The target is 2-amino-4-hydroxy-6-hydroxymethyldihydropteridine pyrophosphokinase from Prevotella: MVMHQVILSLGANYQAEKNLPEAQKSLGQILFSPHYTDAIWTEPIASKRTDLYLNQLVKAQTELDFEALIKAIKEIEIWHGRTPEEREQGIVRIDIDVLEFDGVHHHQRDWERPYVKDLLPQL

The starting binder is a nanobody (VHH): QVQLVESGGGLVQAGGSLRLSCAASGFTSNGGITWWYRQAPGKEREWVAAISGLLGIKWYADSVKGRFTISRDNAKNTVYLQMNSLKPEDTAVYYCNVLWFDDDGEETDYWGQGTQVTVSA

Predicted structure:
Amino acid sequence: MVMHQVILSLGANYQAEKNLPEAQKSLGQILFSPHYTDAIWTEPIASKRTDLYLNQLVKAQTELDFEALIKAIKEIEIWHGRTPEEREQGIVRIDIDVLEFDGVHHHQRDWERPYVKDLLPQL
Amino acid sequence: QVQLVESGGGLVQAGGSLRLSCAASGFTSNGGITWWYRQAPGKEREWVAAISGLLGIKWYADSVKGRFTISRDNAKNTVYLQMNSLKPEDTAVYYCNVLWFDDDGEETDYWGQGTQVTVSA
């Protein structure tokens, strides 16, 4: 089985101290040997909300190819913002992005963000 | 035409097992996320397990972890909930729900009618 090396970013701006650990549990179903950084609070960029973001990175392995990983992440994001109780409230709780897959950068704009630069040394 | 039908409920002694089925017709349930919910008399509906449609990612409520297993058979367009080590507090009507996504990301909720599970002491 081929294992891919990945770096993901996680972000949450609603009940973040609850939602970030819940997203980690979901990711545990598709990530092997995850190494999570500390989570740090950051200010939103160009957002209608004034809430701070809680941000974190994870370095891990996955058996999923890139396309399948993107789909799995979409399902996880929807799950965390889409429980029936929370769907009725319109709440969106977690953003997950692929920053690196097998050494190839994705979301290159995000690599320049201060929190990414601050957290990368922990991986 | 579009239906979710739960089956497999019944009366069982504490410590026993049941397997619930949620069969979809009129749409392909792997285009979304399937949840199992339960509602006991006089209580609010609560989720117990979920499975994603494409990749089979699974989630469980803490109260059922290690006892319940969710699975999917795409050939039969059916999601199962294997319930082991049943306790009287598992007594409820169990419902399945599919949150379906089309190619544009538009969502549709499908609900079944429910199947009764009764666990006697």

The site is mostly helical. Target I30, I76, I78 and W79 offer a hydrophobic surface among polar S26 and Q29 and charged K71, K74, E75, R82 and R87. All three nanobody CDRs and some framework residues meet it. Numbering is sequential along each chain, without an antibody scheme.

Every structure and effect on binding here comes from computation, not experiment. Each round alters the working design, the best so far.

Binder A50, in CDR2, rests against target W79. What does A50F do?

It is predicted to be damaging, and A50 stays. The variant cannot be placed reliably, but a phenyl ring may simply be too large for the space beside W79.

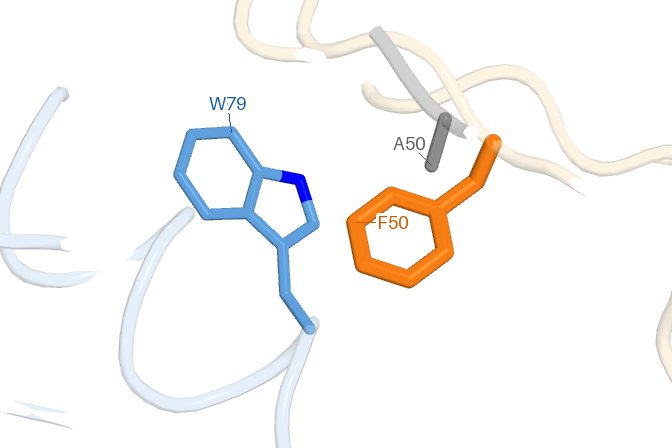
A50F beside target W79, with the old side chain gray, the new one orange and the target blue. Dashes in these pictures mark polar contacts in a single prediction; the text follows the consensus of the predictions, so the two can differ.

Binder I33 touches target I78 and W79, L54 meets K71 and hydrogen-bonds to E75 through its backbone, and I57 lies against Q29, I30 and I76. How does I33V/L54S/I57M fare?

Predicted affinity increases, and this becomes the working design. S54 adds a side-chain hydrogen bond to target E75, M57 reaches A72 as well, and V33 sits against E75 and I78. A hydroxyl suits a carboxylate and flexible methionine suits an uneven surface, though no substitution can be credited alone.

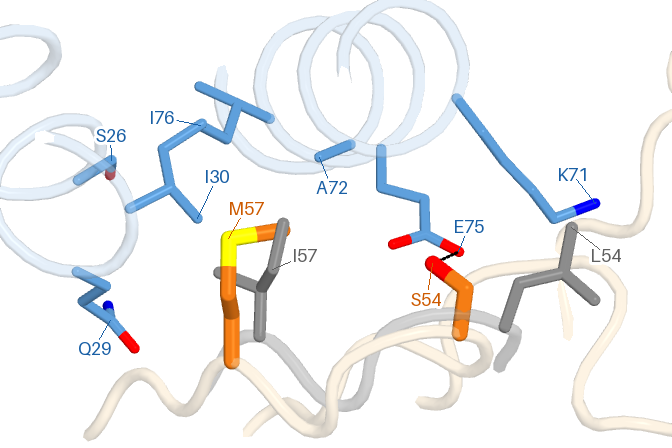
I57M and L54S among target Q29, I30, K71, A72, E75 and I76.

Binder W59 hydrogen-bonds to target S26 and covers I76 and W79, F101 spans K71, K74, E75 and I78, and D109 pairs with R87. What follows from W59L/F101D/D109E?

The modelled interaction gets weaker, so the variant is dropped. E109 keeps the salt bridge, but L59 retains only target W79 and D101 only I78. Losing two broad aromatic surfaces is the likely cost.

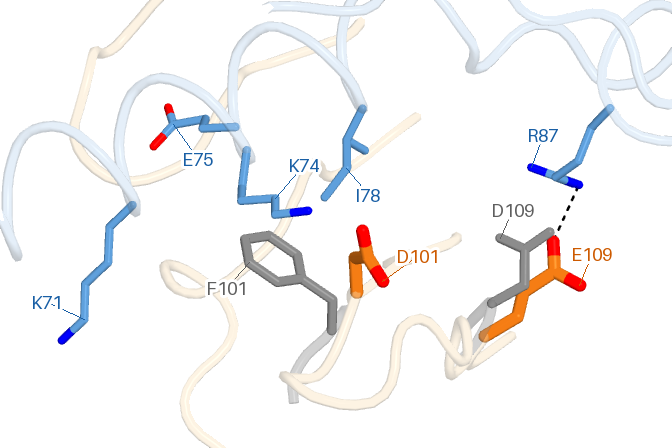
F101D and D109E with target K71, K74, E75, I78 and R87.

In CDR3, L99 contacts target I78, R82 and R87. What happens with L99R?

The substitution is predicted to be advantageous and is kept. R99 only grazes target I78, and the salt bridges from binder E107 to K74 and binder D109 to R87 disappear. These contacts do not explain the gain.

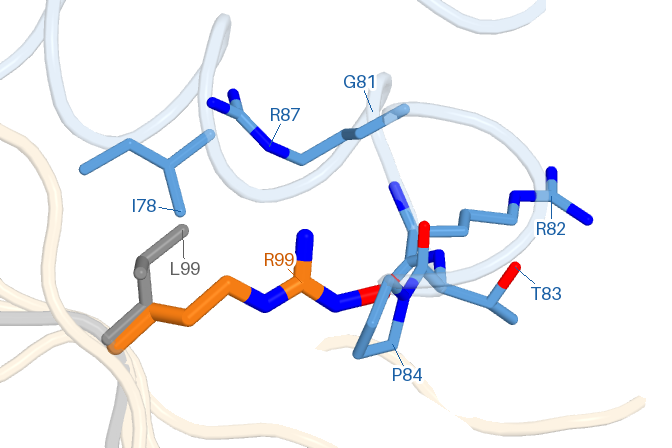
L99R near target I78, R82, P84 and R87.

Binder S52 hydrogen-bonds to target E75, while R99 skims I78. What is the effect of S52I/R99Y?

Predicted affinity decreases sharply, and neither is kept. Y99 lies against target I78 and R87, but I52 has no hydroxyl for E75, and hydrogen bonds to target Q29 and S26 also vanish. Extra bulk at binder position 52 may displace CDR2.

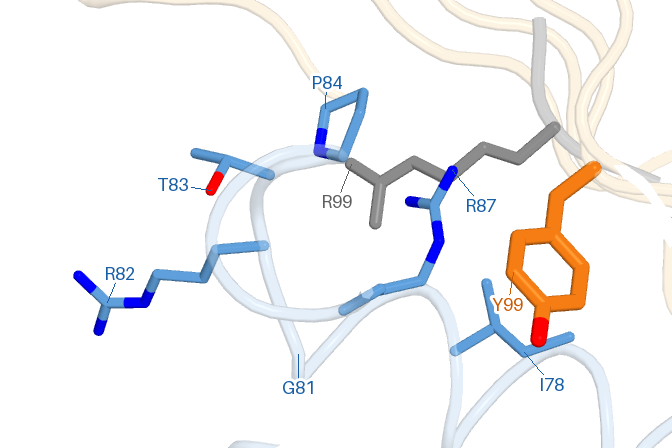
R99Y near target I78, R82, P84 and R87.

In CDR1, N30 makes only glancing contact with target E75. Does N30D matter?

It is predicted to be tolerated, without benefit, so N30 remains. D30 just brushes target K71 and E75, probably too peripherally for its charge to count.

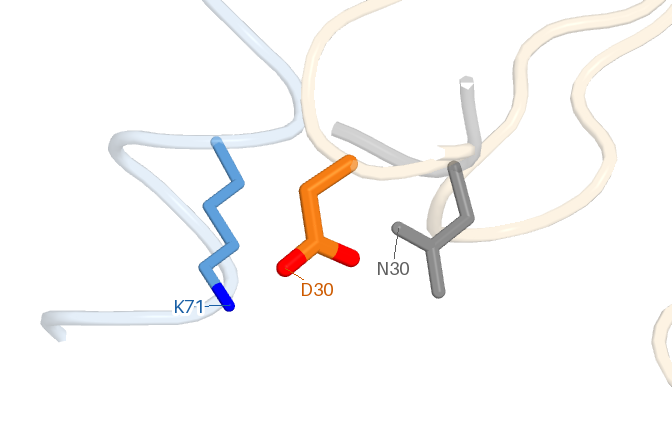
N30D beside target K71.

Binder V33 sits against target E75 and I78, and the backbone of K58 hydrogen-bonds to Q29. What comes of V33L/K58R?

Predicted affinity is about the same, and the working design stands. L33 additionally reaches target W79, to no evident net benefit. R58 keeps the backbone bond, which needs no particular side chain.

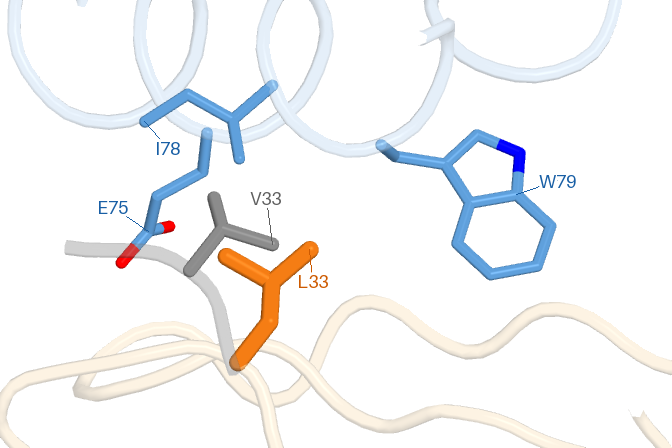
V33L with target E75, I78 and W79.

Binder G32 lies just within reach of target E75, and K58 holds its backbone bond to Q29. How does G32R/K58S turn out?

The pair is predicted to be severely damaging and is discarded. No dependable arrangement of the complex emerges. Arginine may not fit where glycine does, but its effect cannot be separated from that of K58S.

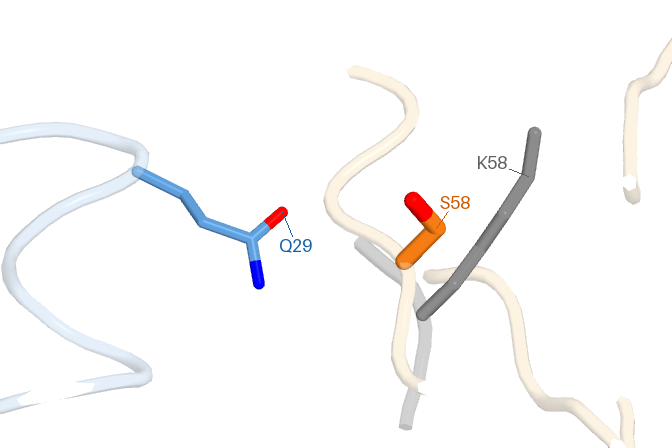
K58S beside target Q29.

Binder L55 leans on target L64 and A72, while R99 lightly meets I78. What does L55W/R99Q bring?

The modelled interaction gets weaker, and both are set aside. W55 contacts target I30 and L64, Q99 contacts I78, and binder S52 loses its hydrogen bond to E75. The large indole may shift CDR2, though removing arginine could also contribute.

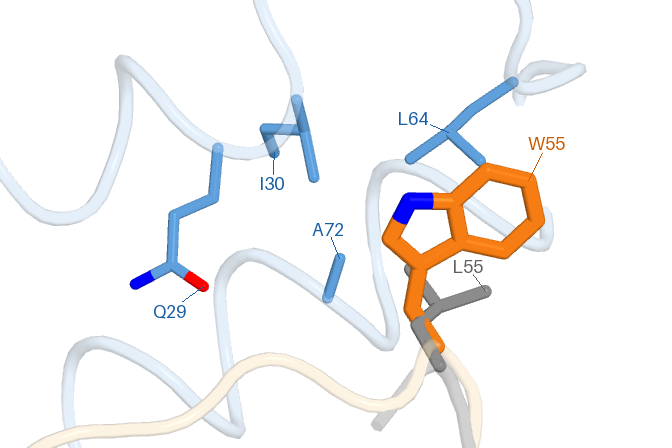
L55W among target Q29, I30, L64 and A72.

Binder W35 covers target I78 and W79, while binder S52 and S54 both hydrogen-bond to target E75, and S54 also touches K71. What is the effect of W35Y/S52H/S54D?

Predicted affinity decreases greatly, and none of the three is kept. The modelled complex is too uncertain for its contacts to be read. Replacing both serine hydroxyls and bringing an aspartate close to negative E75 may be the cause, though the smaller ring at binder position 35 could also matter.

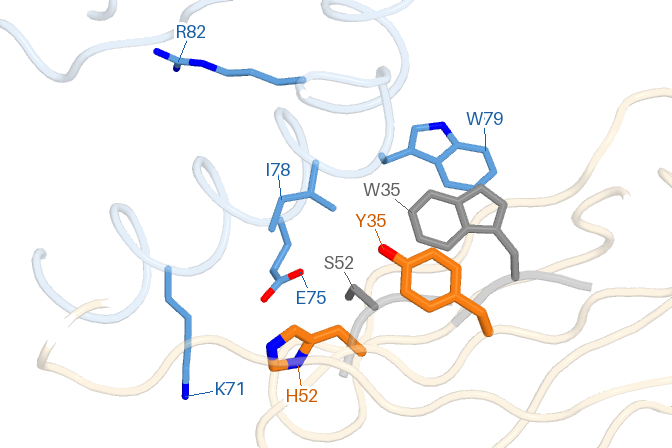
W35Y and S52H with target K71, E75, I78, W79 and R82.

Binder G31 hardly reaches target E75, and L55 again rests on L64 and A72. Where does G31S/L55R lead?

Predicted affinity increases, and both join the working design. S31 hydrogen-bonds to target K71, the binder G32 backbone bonds to E75, and R55 stays against L64. The new CDR1 bonds may outweigh the loss of the S52 bond to target E75 and the W59 contact with I76.

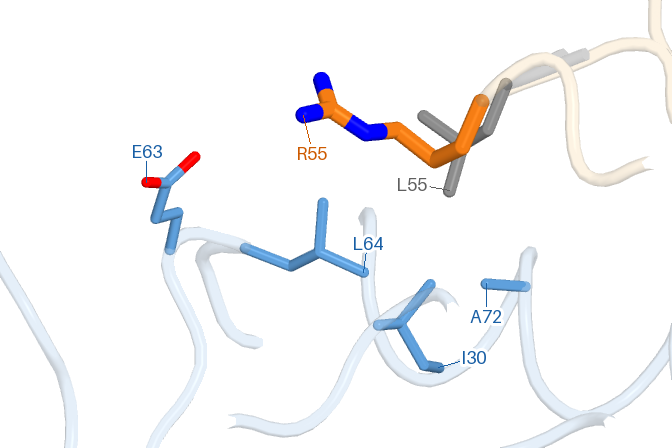
L55R among target I30, E63, L64 and A72.

Binder G53 and K58 make backbone hydrogen bonds to target E75 and Q29, respectively. What does this round's G53L/K58T do?

The modelled interaction gets stronger, and both are carried forward. The backbone bonds persist, binder S52 regains its bond to E75, and W59 returns to target I76. Hydrogen bonds from binder S31 to target K71 and from R99 to the R82 backbone are lost. CDR2 may be better seated, through either substitution or both.

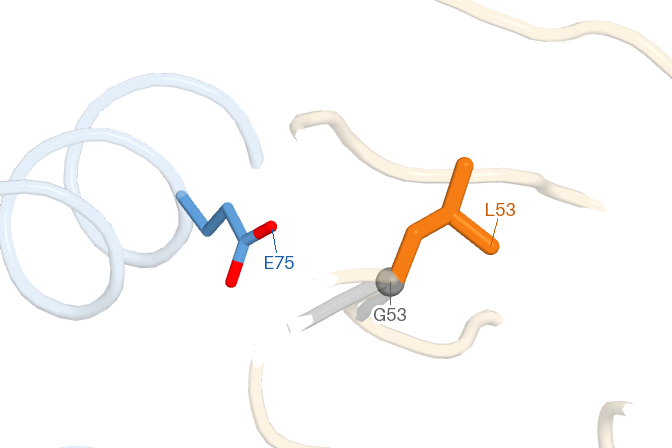
G53L beside target E75.

Binder S31 now grazes target K71 and E75, the G32 backbone bonds to E75, and W59 engages S26, I76 and W79. What is the result of S31N/G32N/W59I?

Predicted affinity decreases steeply, so the working design is unchanged. The variant's position on the target is uncertain. Losing the indole, glycine's conformational freedom, or both could be responsible.

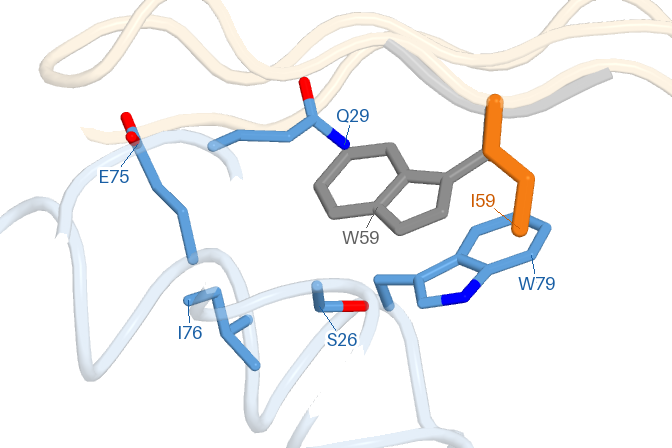
W59I, laid onto the earlier design's pose, with target S26, Q29, E75, I76 and W79.

Binder W35 lies against target I78 and W79, and S52 donates its hydrogen bond to E75. How does W35V/S52I compare?

The modelled interaction gets much weaker, and the pair is rejected. V35 reaches only target W79, while I52 touches E75 without bonding to it. Binder M57 and W59 lose target A72 and I76, respectively, again suggesting a displaced CDR2.

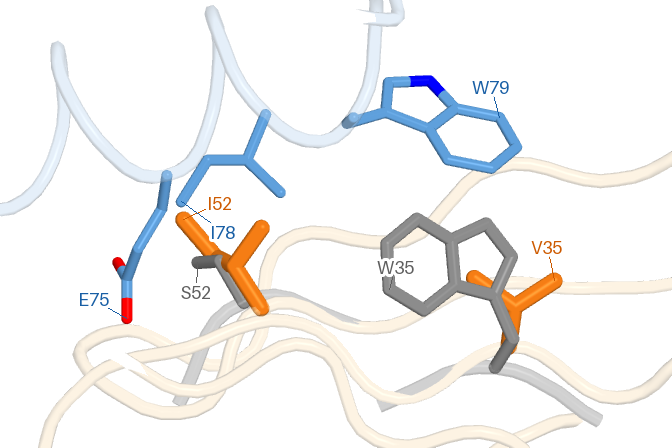
W35V and S52I with target E75, I78 and W79.

Binder S31 skirts target K71 and E75, S52 bonds to E75, and the G105 backbone bonds to K74. What happens with S31R/S52E/G105L?

This combination is predicted to be highly damaging and is not kept. L105 preserves the backbone bond and adds target I70, but R31 lies near positive K71 and E52 near negative E75. Repulsion between like charges is a plausible cause.

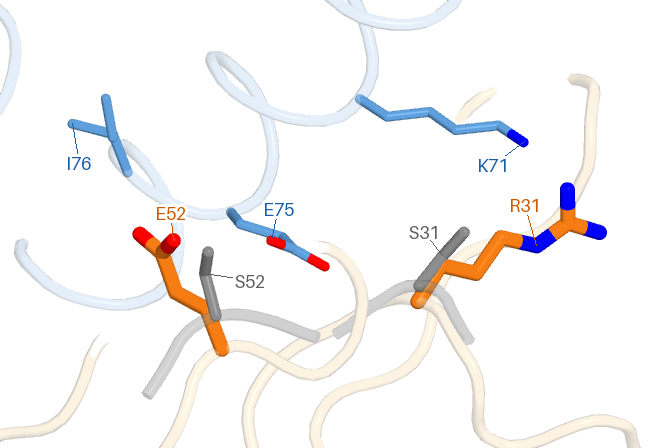
S52E and S31R with target K71, E75 and I76.

Binder S54 bonds to target E75 through both backbone and side chain, and G105 bonds to K74 through its backbone. What does S54H/G105D yield?

It is predicted to be tolerated but no better, and is not adopted. H54 meets target A68 and K71 while giving up the side-chain bond to E75, and D105 forms a salt bridge with K74. Gains and losses may cancel.

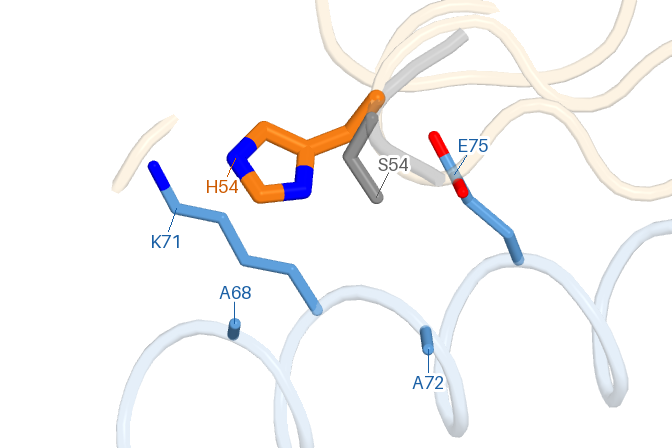
S54H among target A68, K71, A72 and E75.

The best design, with far higher predicted affinity than the start, carries G31S/I33V/G53L/L54S/L55R/I57M/K58T/L99R: QVQLVESGGGLVQAGGSLRLSCAASGFTSNSGVTWWYRQAPGKEREWVAAISLSRGMTWYADSVKGRFTISRDNAKNTVYLQMNSLKPEDTAVYYCNVRWFDDDGEETDYWGQGTQVTVSA

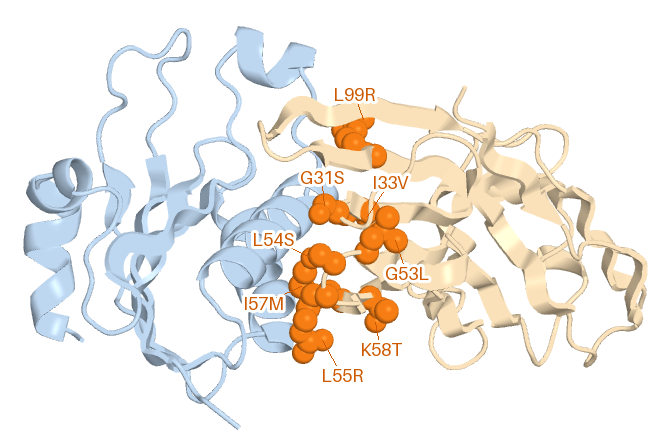
The whole final complex, with the target pale blue, the binder pale orange and side chains that differ from the start as orange spheres.

The predictions favor a binder that surrounds target E75 with hydrogen-bond donors: the backbones of binder positions 32, 53 and 54, and the hydroxyls of S52 and S54. Every round replacing S52 or G32 fares far worse, always alongside other substitutions, so serine and glycine are the cautious choices there.

They also favor broad nonpolar coverage: binder W35, W47, W59 and F101 over target I76, I78 and W79, a small A50 beside W79, and flexible M57 across I30, A72 and I76. Binder position 58 holds target Q29 through its backbone and accepts lysine, arginine or threonine. Arginine is preferred to leucine at binder position 99, for unclear reasons.

The predictions argue against shrinking the interface aromatics, adding bulk at binder positions 32, 50 or 52, and placing like charges beside target K71 or E75.